# Fitting a helical minibinder to an Acinetobacter DUF2059 protein

The binder covers a long, mostly helical surface of a DUF2059 domain-containing protein from Acinetobacter. Methionines and aromatic residues make much of this surface hydrophobic, with charged and polar side chains scattered among them. The binder has 73 residues in two helices, the second of which supplies most of the starting contacts.

Target sequence: MFSTSAFAETPSKASIQQLMQLLDAQTQYEQELEYSKQSYQEMMQQVLDSQAKHLDEDKQKKFQTFSAEMLDLMMQESQWTQVEPETIQIWQDIYTQEEINSMIQYYQTPMGQSILKKMPLATEKSNAIVQGKIDKFMPQFIEKLKNLTTPH

Starting binder sequence: MKEIFEKIFEEVFKKLKKFYEKIKKKLKEIFKGEETEEDKSFERLFEDLIDALFIMQLRLIKFLYDFSSGFFN

In silico complex, binder last:
């Protein structure tokens, strides 16, 4: 049997994928991606309602087209299939095989399973916190727009 | 461990910078030859769009960082 180094083994891709499946990482990431998409669309609608309405139809269409094209590009680049290989490499750089194995063992226990079932709720609370930060940022963003469009 | 997370953030920031530069290039193509003050104000609305994309990307990065680090401590 091949022996590995005595200190820190780089975790195998397969073991990281096993842990990611156990954690339901793809589903949680895709939920976050969907929240981010909706936040972008809401923000762009607010820009349209407050600022773009003062533009002719051609400029409004250019803004709407560009906004949609940029969202499509961002969504394509952010798909799990694009993110997973890089995420696996990050985990291989940060964690040892022993740490990955310990996490797998823990999350297969009843206590680990109980924690995993609560993760979607914790994610929802984290999204609410981020949305609160966006809401605080939005007035500053709108004020900045007014300053740019007001001659001095 | 801190150094590793800082390297991850730096790499993600470099990718965000590249994405921002790509958007700026596309924006310049859209506004080529438009020099009025209204055109400049309109271009600045697209800069605010770029900020919204930056926030979206930062949100995804923060999620991945928190997710990756939260299970090991």
């Amino acid at each position: 049997m091949f022996s590995t180094s005595a200190f820190a083994e780089t975790p195998s891709k397969a073991s990281i994928q096993q842990l990611m499946q156990l954690l339901d990482a793809q589903t949680q990431y895709e939920q976050e991606l969907e929240y981010s998409k909706q936040s972008y669309q809401e923000m762009m609608q607010q820009v349209l309602d407050s600022q773009a309405k003062h533009l002719d139809e051609d400029k409004q269409k250019k803004f709407q087209t560009f906004s949609a094209e940029m969202l499509d590009l961002m969504m394509q680049e952010s798909q799990w299939t694009q993110v997973e290989p890089e995420t696996i490499q990050i985990w291989q750089d940060i964690y040892t095989q022993e740490e990955i194995n310990s996490m797998i063992q823990y999350y297969q226990t009843p206590m680990g399973q109980s924690i995993l079932k609560k993760m979607p709720l914790a994610t929802e609370k984290s999204n609410a916190i981020v949305q609160g930060k966006i809401d605080k940022f939005m007035p500053q963003f709108i004020e900045k727009l007014k300053n740019l469009t007001t001659p001095h | 461990m801190k150094e590793i997370f800082e390297k991850i953030f730096e790499e993600v920031f470099k990718k965000l910078k590249k994405f921002y530069e790509k958007i700026k290039k596309k924006l310049k193509e859209i506004f080529k030859g438009e020099e009025t003050e209204e055109d400049k104000s309109f271009e600045r609305l697209f800069e605010d769009l770029i900020d919204a994309l930056f926030i979206m990307q930062l949100r995804l990065i923060k999620f991945l960082y928190d997710f990756s680090s939260g299970f090991f401590n």

All structures and changes in binding described here are computed predictions, not measurements. Each trial alters the working design, meaning the best binder found up to that point, and substitutions always refer to the binder.

## Trial 1. L49F and A52E

Binder Leu49 lies among target Met44, Phe63, Phe66, Ser67 and Met70, while binder Ala52 rests against target Tyr40 and Met43. With L49F and A52E in place, the binder is predicted to fall far behind the starting design, and the pair is dropped.

The variant cannot be placed reliably on the target. A bulky ring may crowd the first site, or a carboxylate may be buried at the second, but the two effects cannot be separated.

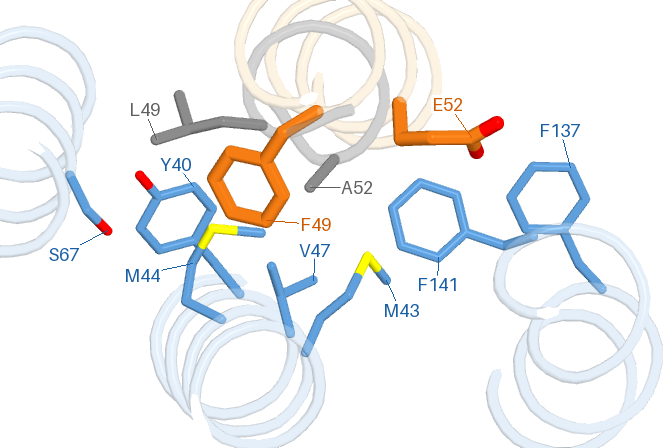
L49F and A52E laid onto the earlier pose near target Tyr40, Met43 and Met44, with old side chains gray, new ones orange and target residues blue. These views use one predicted model apiece and draw its polar contacts as dashes; the text follows the consensus of the predictions, so the two can differ.

## Trial 2. Q57E

Gln57, on the binder's second helix, leans against target Met74. Q57E is expected to improve binding and enters the working design.

The glutamate only grazes Met74. Elsewhere, binder Ile55 gains contact with target Met43, while binder Ile4 and Arg59 lose target Ile94 and Val130, respectively. These changes offer no clear explanation for the gain.

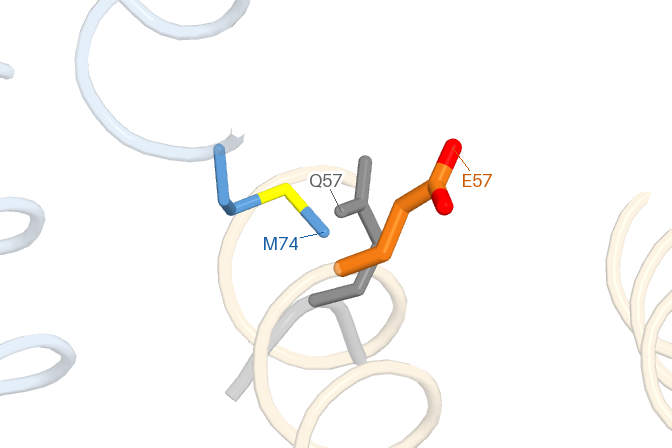
Q57E beside target Met74.

## Trial 3. K24T and M56Q

Binder Lys24, on the first helix, just brushes target Thr149. Binder Met56, on the second, reaches target Ser36, Lys37, Leu71 and Met74. When K24T and M56Q are introduced, predicted binding declines sharply, so neither is kept.

The binder shifts, Thr24 has no lasting partner, and Gln56 retains only target Ser36. A polar amide is probably a poor replacement for methionine beside hydrophobic residues, although K24T may share responsibility.

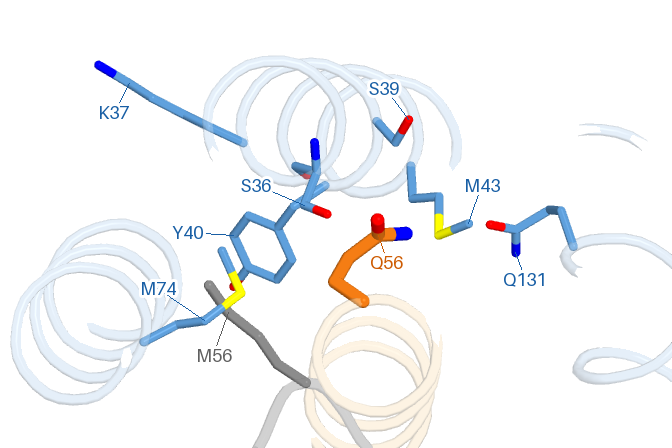
M56Q with target Ser36, Lys37, Tyr40 and Met74.

## Trial 4. M56S

Binder Met56, which spans from target Ser36 and Lys37 to Leu71 and Met74, now changes alone. With M56S in place, the modelled binder greatly underperforms the working design, and methionine stays.

Serine touches only target Met74. Together with the glutamine variant, this suggests that the site needs both reach and hydrophobic character.

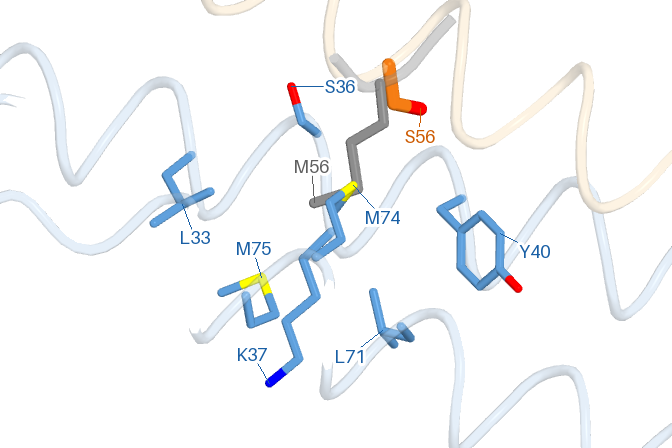
M56S among target Ser36, Lys37, Leu71 and Met74.

## Trial 5. E38G and L49K

Binder Glu38 touches target Leu55 and forms a salt bridge with target Lys59, close to the like-charged Asp56. Binder Leu49 occupies the site around target Met44, Phe63 and Met70. E38G with L49K is expected to weaken binding severely, and both are discarded.

No dependable bound arrangement emerges. Burying a lysine would be costly, while glycine removes the salt-bridging group and may loosen the helix. Either could account for the result.

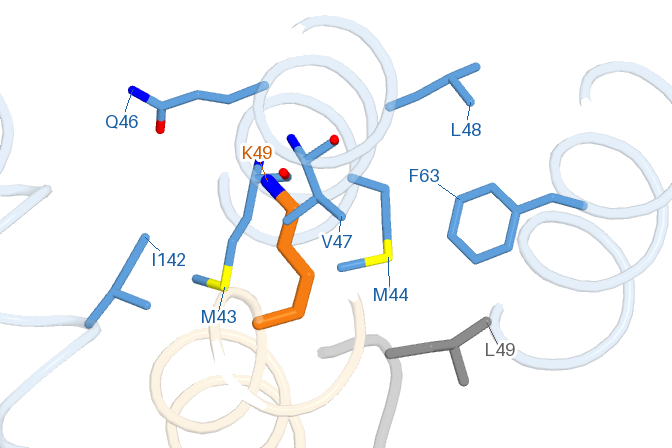
L49K laid onto the earlier pose, near target Met43, Met44, Val47 and Phe63.

## Trial 6. I55Y

Binder Ile55 contacts target Met43 from the middle of the second helix. When I55Y is introduced, computed binding holds roughly steady, and the working design keeps isoleucine.

Tyrosine preserves that contact, reaches target Ile134 and Met138, and hydrogen-bonds to target Asp135. The binder also shifts, separating its Glu38 from target Leu55 and its Leu45 from target Val47. The gains and losses may cancel.

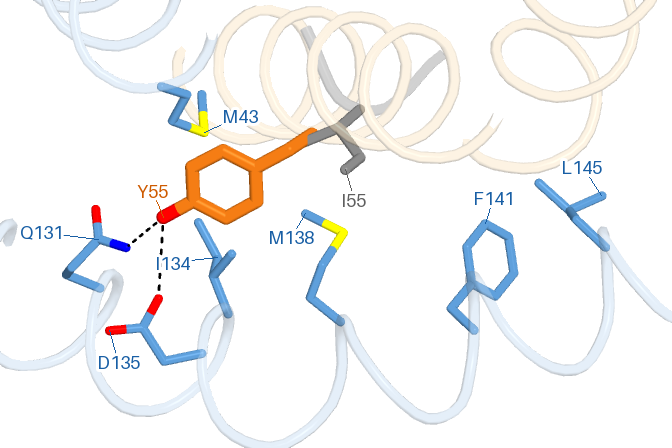
I55Y with target Met43, Ile134, Asp135 and Met138.

## Trial 7. F46I

Binder Phe46 meets the rings of target Phe63 and Phe66. With F46I in place, the binder is predicted to roughly match the working design, which remains unchanged.

Isoleucine makes no persistent contact with the target. The aromatic contact therefore seems to contribute little, however favorable it looks in a structure.

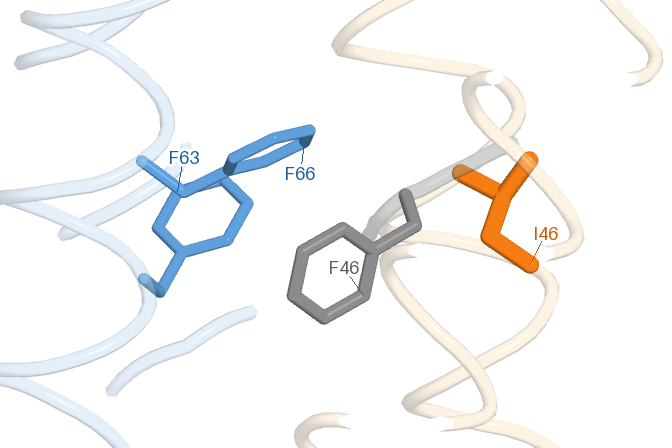
F46I beside target Phe63 and Phe66.

## Trial 8. K17H

Lys17, on the binder's first helix, makes only glancing contact with target Leu148. K17H is expected to leave binding much as it is and is not adopted.

Histidine finds no stable partner, consistent with a peripheral position. A hydrogen bond appears between binder Arg59 and target Gln131, without evident benefit.

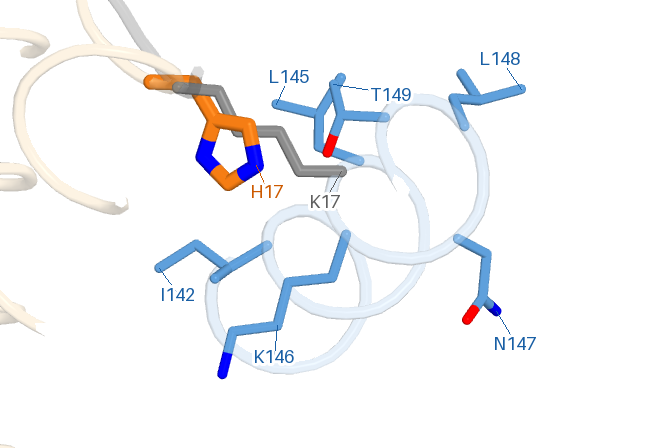
K17H near target Leu145, Leu148 and Thr149.

## Trial 9. F71E

Near the binder's C terminus, Phe71 nestles against target Leu23, Met103 and Tyr107. When F71E is introduced, predicted binding changes little, and phenylalanine is retained.

The glutamate does not engage the target, and the binder shifts, losing the salt bridge from its Glu38. Binder Phe13, Phe19 and Tyr20 now meet target Leu145, Met70 and Thr149, respectively. These first-helix contacts may compensate for the missing ring.

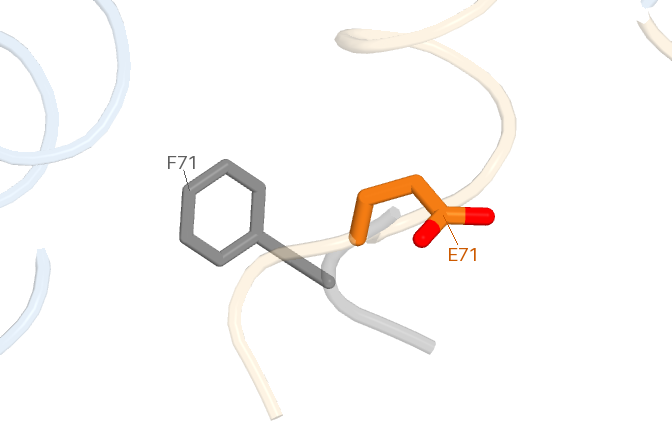
F71E with the old binder laid onto the new pose and no target residue close enough to draw.

## Trial 10. S68A

Binder Ser68 touches and hydrogen-bonds to target Trp91, and also makes a backbone hydrogen bond to target Tyr95. With S68A in place, the binder is predicted to outperform the working design, so S68A is carried forward with Q57E.

Alanine gives up the hydrogen bond to Trp91 but keeps the other interactions. The binder repositions, and its Lys7, Lys15 and Lys18 form salt bridges with target Asp93, Glu86 and Glu77, while its Glu38 leaves target Lys59. Alanine favors helices and offers a methyl group to the tryptophan ring, which may explain the gain, though the new pose could also contribute.

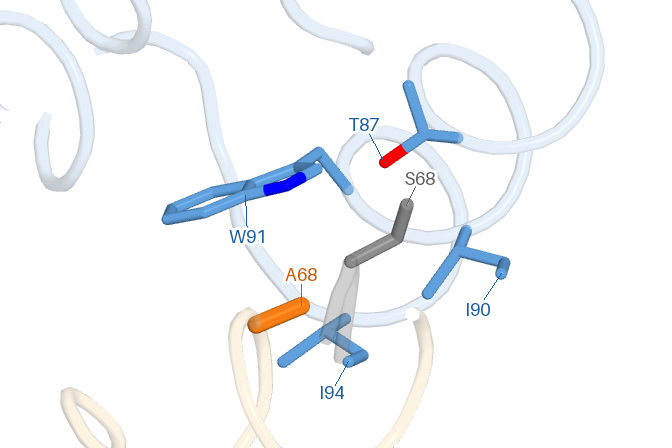
S68A with target Thr87, Ile90, Trp91 and Ile94.

## Trial 11. I30V

In this pose, Ile30 on the binder's first helix lies against target Lys59, Lys62 and Phe63. I30V is expected to weaken binding and is set aside.

Valine, shorter by one carbon, holds none of these contacts. The binder moves and loses the salt bridges gained in the previous trial, suggesting that isoleucine's extra reach helps to support that arrangement.

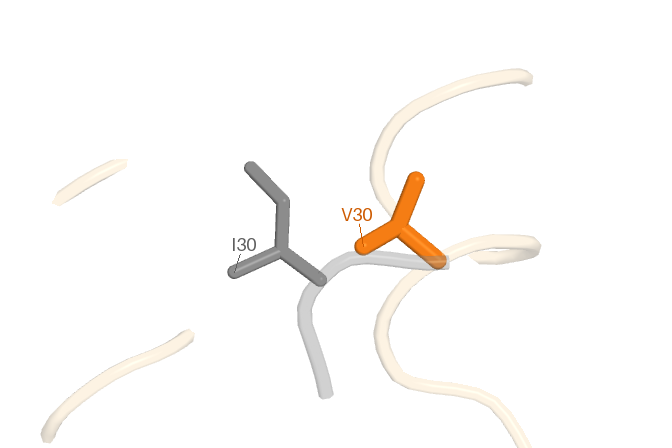
I30V with the old binder superimposed on the new pose and no target residue within drawing distance.

## Trial 12. F13H

Phe13, on the binder's first helix, now sits among target Phe141, Lys144, Leu145 and Leu148. When F13H is introduced, modelled binding declines steeply, and the working design stands.

Histidine has no steady hold on this patch, and the salt bridges from binder Lys7 and Lys18 also disappear. Its smaller, more polar ring probably suits these largely nonpolar neighbors less well.

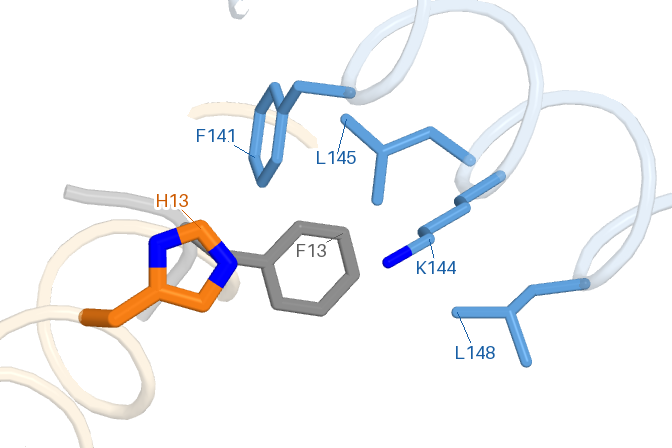
F13H with target Phe141, Lys144, Leu145 and Leu148.

## Trial 13. I8M and E34K

Binder Ile8, on the first helix, currently has no consistent target contact. Glu34, in the binder's connecting loop, forms a salt bridge with target Lys59. With I8M and E34K in place, the binder is predicted to surpass the working design, and both are adopted.

Binder Met8 reaches target Ile94, whereas Lys34 has no regular partner. The pose changes again: binder Glu38 returns to target Leu55 and hydrogen-bonds to the backbone of target Asp56, while binder Lys7, Lys15 and Lys18 lose their salt bridges. Methionine's reach or the loop's reversed charge may favor this arrangement, but neither is tested alone.

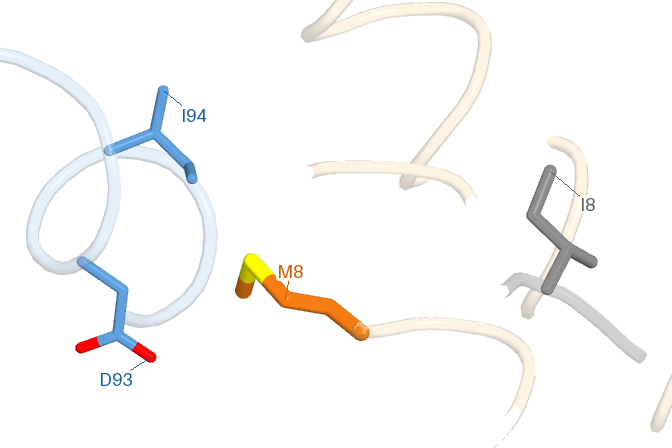
I8M near target Asp93 and Ile94, with the old binder laid onto the new pose.

## Trial 14. F13K

After that rearrangement, binder Phe13 no longer has a lasting contact with the target. F13K is expected to leave binding essentially unchanged and is not carried forward.

Lysine is likewise unengaged. The contrast with F13H probably reflects the pose: phenylalanine appears important when it rests on a hydrophobic patch and replaceable when it does not.

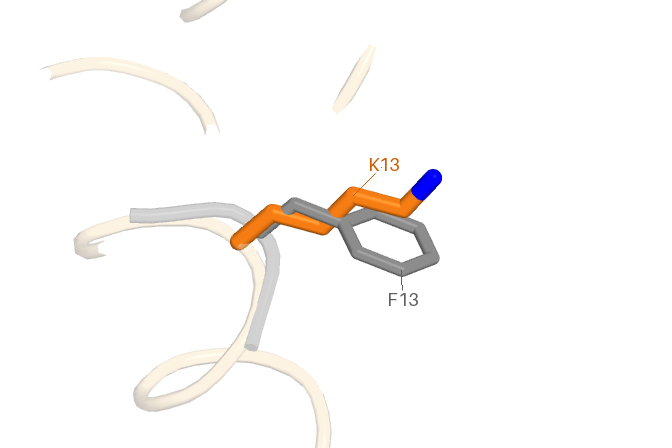
F13K, with no target residue near enough to show.

## Trial 15. F63Y

The binder's own Phe63 lies along target Gln28, Tyr29 and Glu32. When F63Y is introduced, predicted binding stays about level, so phenylalanine remains.

Tyrosine hydrogen-bonds to the backbone of target Gln28 and touches target Tyr29, Glu32 and Thr123. The pose shifts, and binder Arg59 loses target Tyr35. The new hydrogen bond may do little more than repay the cost of taking the hydroxyl out of water.

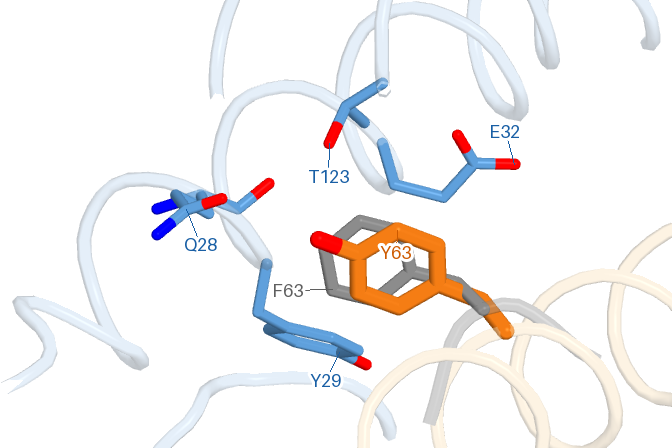
F63Y with target Gln28, Tyr29, Glu32 and Thr123.

## Trial 16. G70W

Binder Gly70, late in the second helix, scarcely reaches target Met119. With G70W in place, the modelled binder performs about as well as the working design, which keeps glycine.

Tryptophan settles against Met119, but the binder shifts and its Glu38 loses the hydrogen bond to target Asp56. Extra bulk here seems to be tolerated without adding anything overall.

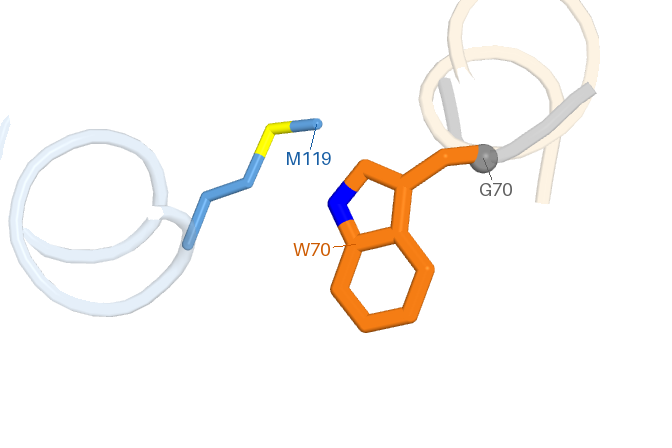
G70W beside target Met119.

## Trial 17. L60A

Binder Leu60 fits among target Tyr29, Glu32, Leu33 and Ser36. L60A is expected to weaken binding greatly, and leucine is kept.

The variant's position on the target is too uncertain to assign contacts. Trimming leucine to a methyl group probably leaves a gap in a central part of the interface.

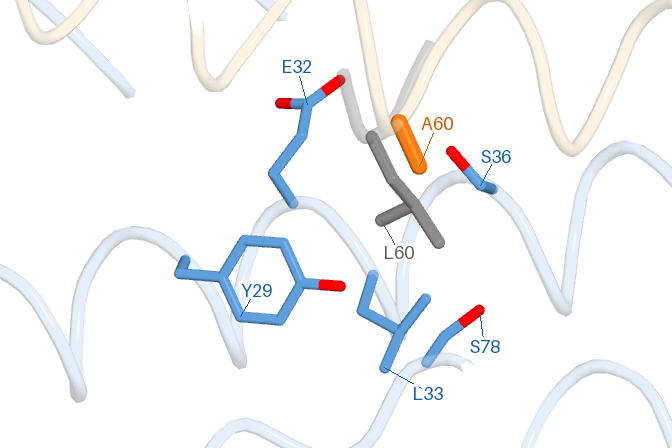
L60A with target Tyr29, Glu32, Leu33 and Ser36.

## The resulting design

The best design overall comes from trial 13 and carries I8M, E34K, Q57E and S68A. It is predicted to bind far better than the starting design, with a confidently modelled interface.

Final binder sequence: MKEIFEKMFEEVFKKLKKFYEKIKKKLKEIFKGKETEEDKSFERLFEDLIDALFIMELRLIKFLYDFASGFFN

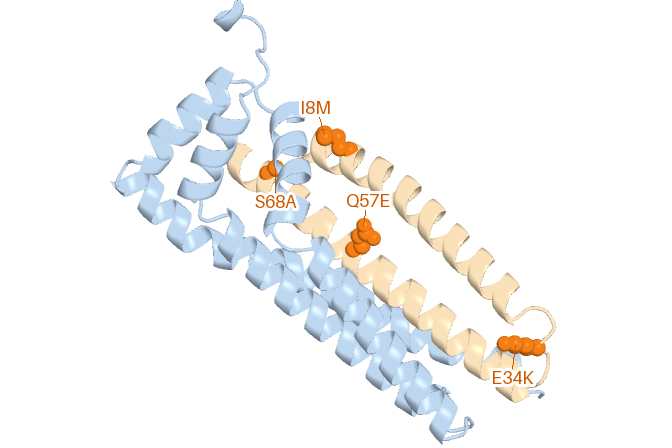
The whole final complex, with the target pale blue, the binder pale orange and the side chains that differ from the start as orange spheres.

## What this target wants from a binder

The predictions favor a helix with a well-filled hydrophobic face. The clearest requirements are a long nonpolar side chain at binder position 56, reaching target Leu71 and Met74, and one of leucine's size at position 60, beside target Tyr29 and Leu33. Binder Leu49 and the small Ala52 also appear worth preserving, although they change only in paired substitutions.

Around this core, the predictions favor alanine over serine at binder position 68, against target Trp91, glutamate at 57, and Met8 together with Lys34. Binder Phe13 and Ile30 matter in the pose that brings them against the target. Larger aromatic side chains at binder positions 55, 63 and 70 bring no clear predicted gain, and the rings at 46 and 71 can each be lost at little cost. Above all, the predictions argue against shortening the central hydrophobic side chains or placing polar or charged groups in the sites they fill.